Designing a nanobody against an ATP-dependent DNA ligase

The site on this Nonomuraea DNA ligase is chemically mixed. Leucines, prolines and phenylalanines offer nonpolar surface, but an arginine and several carboxylates lie among them, so a binder has to cover the greasy parts without stranding the charges. All structures and effects described here come from a computational model, not from measurement.

Target sequence: MKNLTAREIVVGGWKPGKGRRSGGIGSLVMGVFTPDGLTYVGHVGTGFTDADLEELHDLLGPLEVGHSPFTHPVPWRNRWVRPDLVGEVAYTMWTDERRLRHPVWRRLRPDKLPAEVTL

Starting nanobody: QVQLVESGGGSVQAGGSLRLSCAASGSTYTIGTAGWFRQAPGKEREGVAALYEVINKRYYADSVKGRFTVSLDNAKNTVYLQMNSLKPEDTALYYCAALATPPDGEEVPGYNWYWGQGTQVTVSA

This is the structural model for those sequences.
């Protein structure tokens, strides 16, 4: 049994779902702030309840922007949002490429400002 | 560059009130997301209140909920923290932080947070 670590992340975008979830959220694009700005640390695509997805849908709509909030290129085609929302994820470890390995969504953290979310 | 300057700190007896101000200067940026943090000696910095203007939400730490109110005056680019019913445990150095938002109609990659230098609040029993 692997132990999971939890940490805060900033939501910088989302990727549409496939198949049955087409048109909705498939995954969230995660970041943390460094001195250079918002740094991509992976996508999280599991751990959401239906209530989580409804809440995120309502919050992400007004936050949509036409350009990436991340300092460096992010893989895949994503929908971008202003990086106001902080969430908590569980994960097994950091990879050598500074990605969170096996991330699982836990909850939104409205008690945290994005500025607090660093490496 | 955005510069944040806090003011309004001072000494007050328990039960009193203070209003902190955080004025943002910088000819091309506006405040849309901002927050107040505090750090007491020997303790880690903690978030106190946050304002998310784009989604019209305000958040407060449980320890200050109902006593503190965060607000924004867009005309003055100033964020306020109204602190009522102050307690000795509210004693700390208070910082503001804000996310720089590019002027309307400009495309600017990335986002950065800016921090003020802090203003001291001391609450005596």
């Amino acid at each position: 049994m692997k132990n999971l670590t939890a940490r805060e992340i900033v939501v910088g975008g989302w990727k549409p779902g496939k198949g049955r979830r087409s048109g909705g959220i498939g995954s969230l694009v995660m970041g943390v702030f460094t001195p250079d700005g918002l740094t991509y640390v992976g996508h999280v695509g599991t751990g959401f309840t239906d209530a989580d997805l409804e809440e995120l849908h309502d919050l992400l709509g007004p936050l949509e922007v036409g350009h990436s909030p991340f300092t460096h290129p992010v893989p895949w085609r994503n929908r971008w949002v202003r990086p106001d929302l902080v969430g908590e994820v569980a994960y097994t470890m950091w990879t050598d490429e500074r990605r969170l390995r096996h991330p699982v969504w836990r909850r939104l953290r409205p008690d945290k400002l994005p500025a607090e979310v660093t490496l | 560059q955005v510069q944040l300057v806090e003011s309004g700190g001072g000494s007050v007896q328990a039960g009193g009130s203070l209003r902190l101000s955080c004025a943002a200067s910088g000819s091309t940026y506006t405040i849309g997301t901002a927050g107040w943090f505090r750090q007491a000696p020997g303790k880690e910095r903690e978030g106190v209140a946050a304002l998310y203007e784009v989604i019209n939400k305000r958040y407060y730490a449980d320890s200050v909920k109902g006593r503190f109110t965060v607000s924004l005056d867009n005309a003055k680019n100033t964020v306020y923290l109204q602190m009522n019913s102050l307690k000795p445990e509210d004693t700390a150095l208070y910082y503001c932080a804000a996310l720089a938002t590019p002027p309307d109609g400009e495309e600017v990659p990335g986002y950065n947070w800016y921090w003020g230098q802090g203003t001291q609040v001391t609450v005596s029993a």

Numbering runs sequentially along each chain rather than following an antibody scheme. Mutations always refer to the binder, and each round modifies the working design, the best one so far.

1. The binder is modified by T33G+Y52F+I55T+G110E, and its predicted affinity falls sharply. No reliable pose remains. In the working design, T33 in CDR1 hydrogen-bonds to the target's R82 and D84, while in CDR2, Y52 bonds to the backbone of target K112 and I55 rests on target L63. Losing two hydroxyls and a hydrophobic contact could explain the drop, but the four effects cannot be separated.

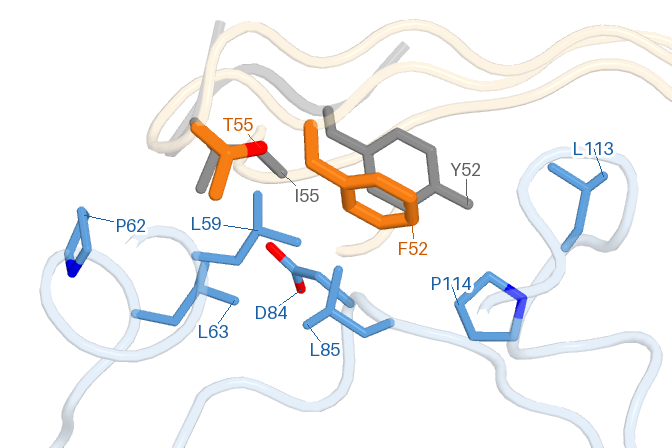
Y52F and I55T near target L63, D84, L113 and P114, with old side chains gray, new ones orange and target residues blue. Dashes in these pictures mark polar contacts in a single prediction; the text follows the consensus of the predictions, so the two can differ.

2. In the model, A50G+Y52L+K57Y+Y111P appears to compromise binding severely. Again the pose is uncertain. The binder gives up A50's methyl against target L113 and two aromatic rings: Y52 against target D84, L113 and P114, and Y111, in CDR3, against target P69 and P83. Any of these losses could contribute.

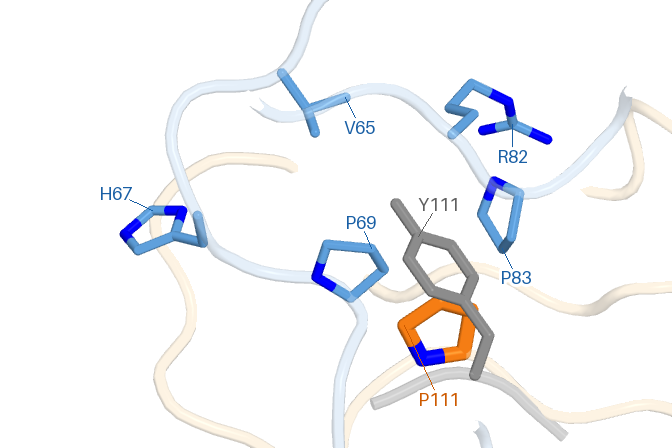
Y111P with target V65, H67, P69, R82 and P83.

3. The Y59F variant keeps about the same predicted affinity. This CDR2 ring still lies against target P110 and now also meets target D111, so its hydroxyl seems dispensable. With no clear gain, tyrosine stays.

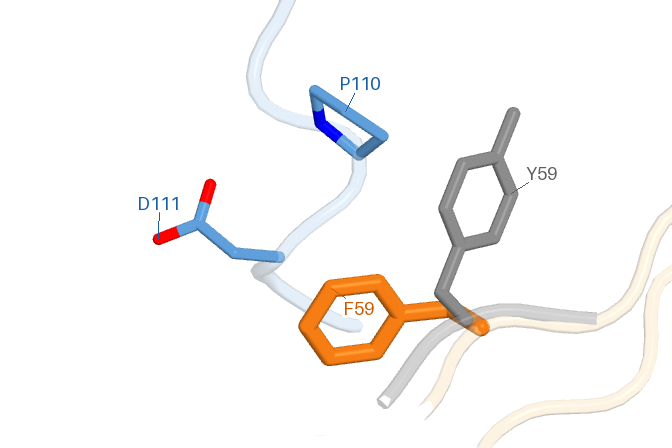
Y59F beside target P110 and D111.

4. With Y52Q+K57L+V108R+Y111V, computed affinity falls. The model cannot place this variant with confidence. Binder K57 only grazed the target and V108 had no consistent contact, so suspicion rests on the two lost tyrosines, although neither is isolated here.

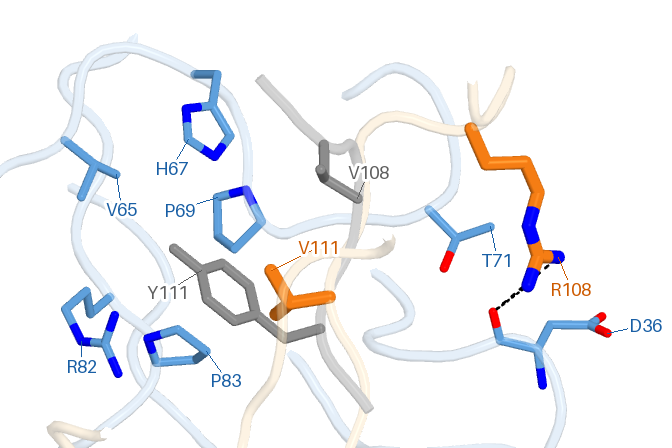
Y111V and V108R with target residues including H67, P69, T71 and P83.

5. Y111R alone is predicted to weaken binding greatly. This single change is enough to lose a dependable pose. The tyrosine lay against target P69 and P83, and proline rings make good partners for an aromatic face. A flexible cation is probably a poor substitute, particularly near the target's R82.

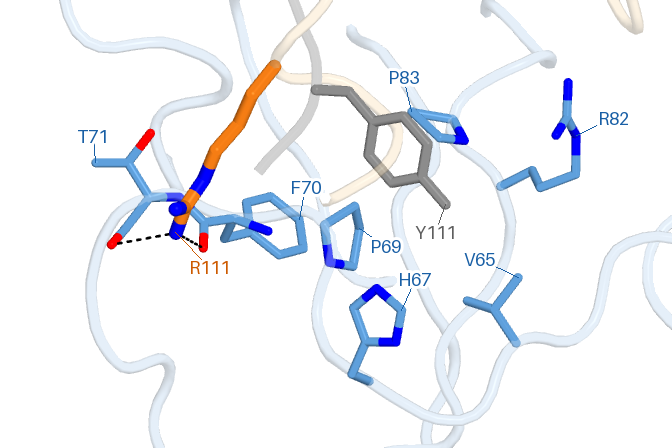
Y111R with target residues including P69, R82 and P83.

6. The W113I variant gains predicted affinity and becomes the working design. The CDR3 tryptophan touched target F33, L113, P114 and A115, and isoleucine keeps all but L113. Meanwhile binder I55 reaches target L59, and binder Y111 reaches target R82. A smaller hydrophobe may let the rest of the interface settle more closely.

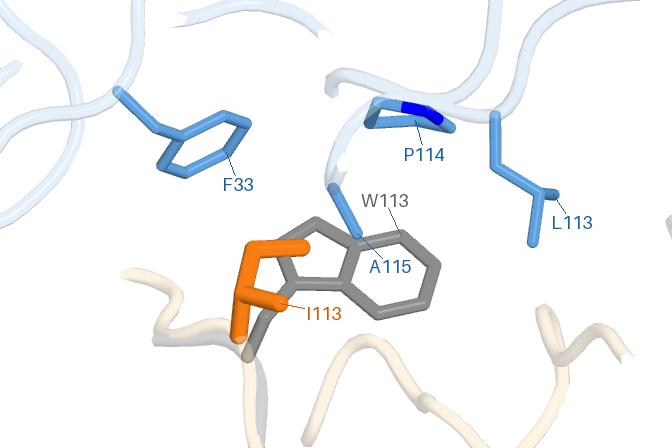
W113I with target F33, L113, P114 and A115.

7. The binder next takes K57R+L99I+T101D+N112K, and its modelled affinity rises. All four are carried forward. In CDR3, D101 turns a hydrogen bond with target R82 into a salt bridge, residue 99 shifts from target P83 to P114, and the new lysine brushes target F33, D36 and G37. In CDR2, R57 only grazes target L59, as lysine did, and Y52 loses its backbone hydrogen bond. The salt bridge is an attractive explanation, but it is never tested alone.

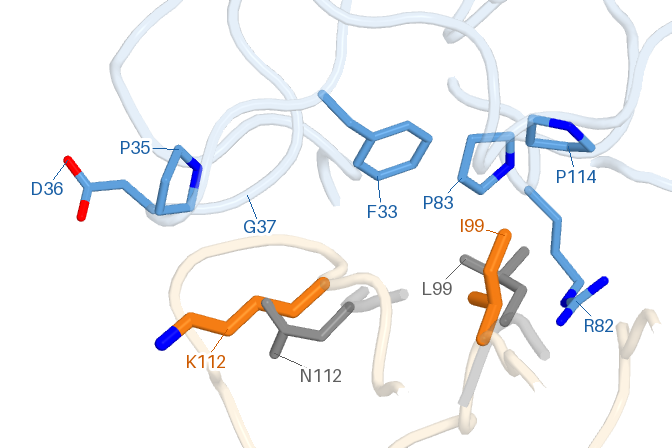
L99I and N112K with target residues including D36, G37, P83 and P114.

8. By the model's account, Y59E+I99S+G110D+I113Y compromises binding. Glutamate at 59 trades the ring's contacts with target D111 and L113 for one with P110, and brings negative charge toward an acidic neighbor. Serine at 99 lets go of target P114, and aspartate at 110 has no steady partner. Binder T33 also loses its bond to target R82. The tyrosine at 113 picks up target P114 and other contacts appear, but the set as a whole is dropped.

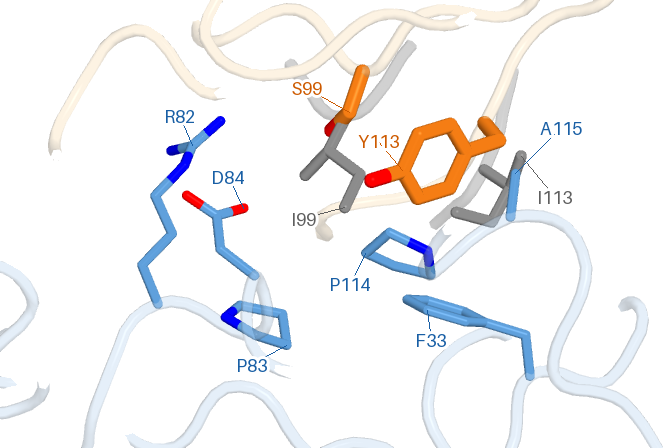
I113Y and I99S with target residues including F33, R82, P114 and A115.

9. The Y111W variant loses predicted affinity. In the working design, binder residue 111 makes main-chain hydrogen bonds with target L38 and P69. Tryptophan keeps these and the packing on both prolines, and adds target V65 and R82. The contacts do not explain the loss, but they show that touching more of the target is no guarantee of improvement.

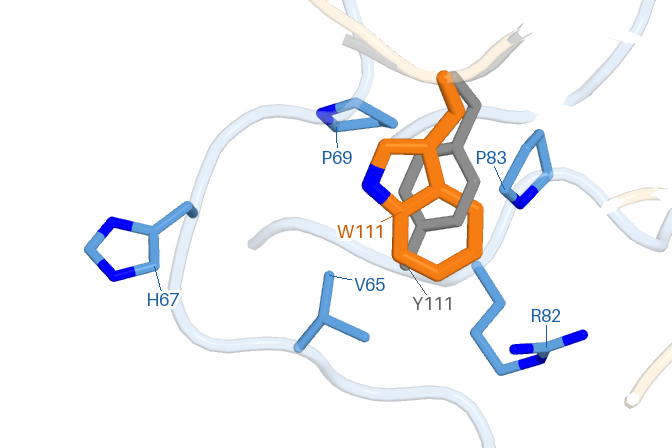
Y111W with target V65, H67, P69, R82 and P83.

10. With P109V, computed affinity holds steady. Both side chains only skim target F70 and T71, so this CDR3 position seems peripheral. Proline is retained.

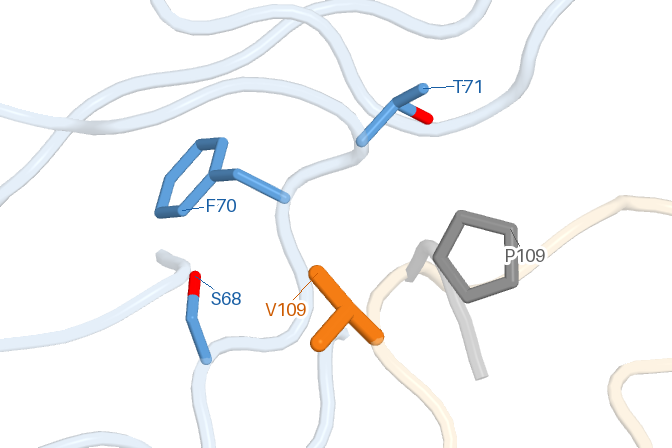
P109V near target S68, F70 and T71.

11. In the model, V54I+R57S+Y111L+I113K appears to weaken binding drastically. No trustworthy pose emerges. Binder V54 had fitted against target P62, L63 and R82, and I113 against target F33 and A115. Putting lysine on that nonpolar patch while removing the ring at 111 looks costly, though the blame cannot be apportioned.

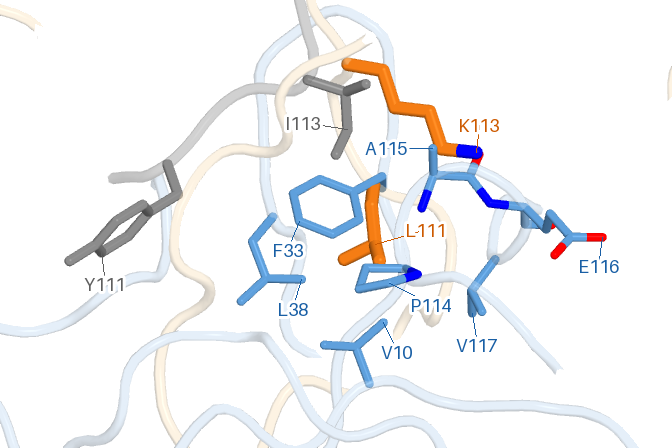
Y111L and I113K, with the variant laid onto the earlier design's pose, near target residues including F33, L38, P114 and A115.

12. The T33N variant suffers a large loss of predicted affinity. Threonine hydrogen-bonded to both target R82 and D84, whereas asparagine lies against D84 and P114 and makes neither bond. Binder Y52 and Y59 also lose contact with target P114 and L113, respectively. Polarity alone is apparently not enough, and the hydroxyl's placement probably matters.

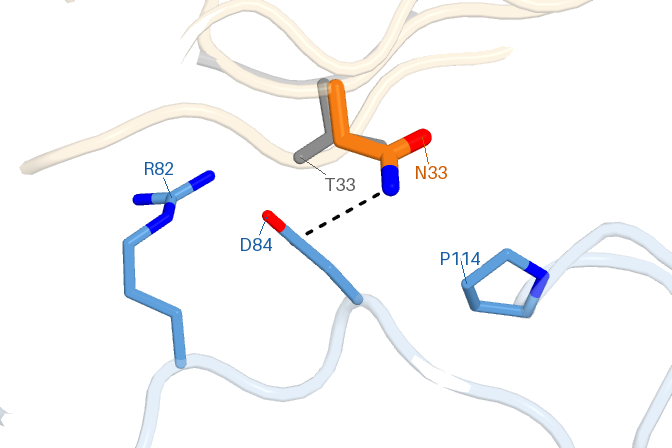
T33N with target R82, D84 and P114.

13. The binder is changed by R57M, and its predicted affinity falls. Arginine made only glancing contact with target L59, and methionine makes no steady contact. So small a difference hardly explains the result, though the lost charge may play a part.

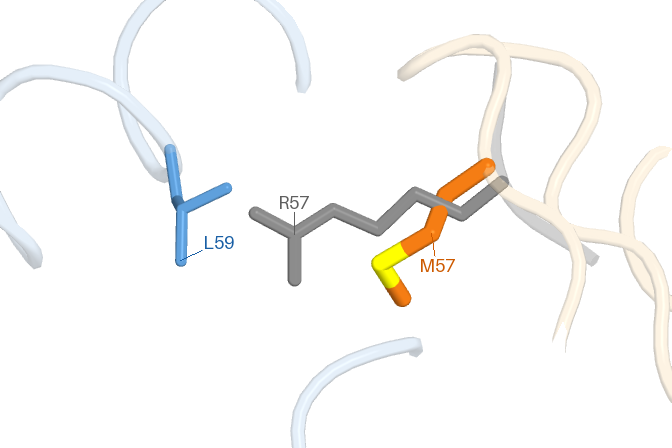
R57M near target L59.

14. G32I is predicted to compromise binding heavily. The CDR1 glycine just brushed target R82, and isoleucine presses against it. As in round 12, binder Y52 and Y59 lose their contacts with target P114 and L113. The added bulk may displace the binder, or the loop may need glycine's backbone freedom.

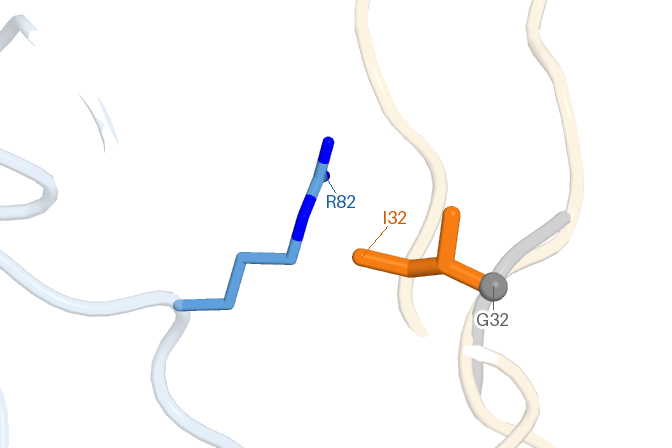
G32I beside target R82.

15. The I55L variant gains predicted affinity and is kept. Both isomers pack against target L63, and the only other change is that binder T33 stops packing on target D84 while keeping its hydrogen bonds. Leucine's branching may fit better, but the contacts do not show why.

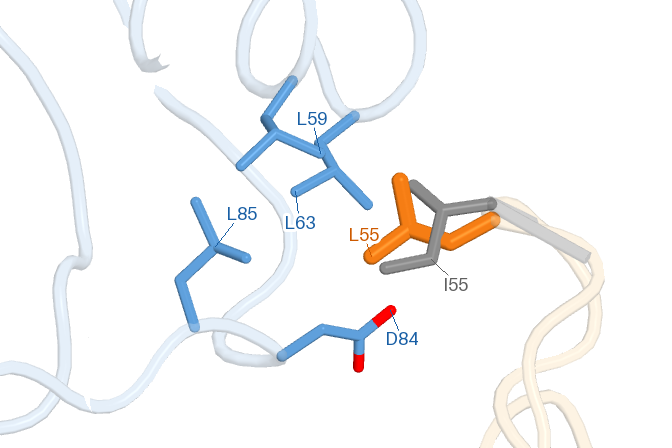
I55L with target L59, L63, D84 and L85.

The best design overall carries I55L+K57R+L99I+T101D+N112K+W113I. It is predicted to bind far better than the starting nanobody, and its interface is modelled with confidence.

Final sequence: QVQLVESGGGSVQAGGSLRLSCAASGSTYTIGTAGWFRQAPGKEREGVAALYEVLNRRYYADSVKGRFTVSLDNAKNTVYLQMNSLKPEDTALYYCAAIADPPDGEEVPGYKIYWGQGTQVTVSA

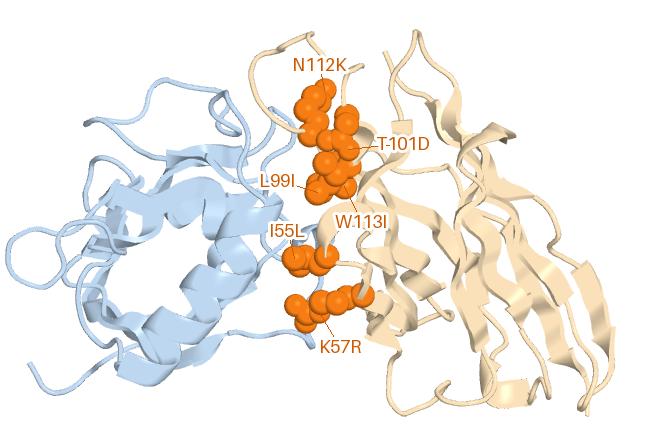
The final complex, with the target pale blue, the binder pale orange and side chains that differ from the start as orange spheres.

The predictions favor a binder that meets the target's R82 and D84 with precisely placed polar groups: threonine at 33, with glycine beside it at 32. Aspartate at 101 adds a salt bridge to R82, though its benefit is seen only alongside other mutations. They also favor tyrosine at binder position 111, against target P69 and P83, where every variant with a replacement does worse, even with tryptophan.

Around these, the model prefers moderately sized hydrophobes: isoleucine at 113 on target F33 and A115, and leucine at 55 on target L63. Binder V54, A50, Y52 and the framework residues F37 and W115 complete the packing, although none is varied alone. Either tyrosine or phenylalanine serves at 59, and arginine does better than methionine at 57. The changes to avoid, on these predictions, are bulk at 32, loss of the hydroxyl at 33, and charge in place of the ring at 111.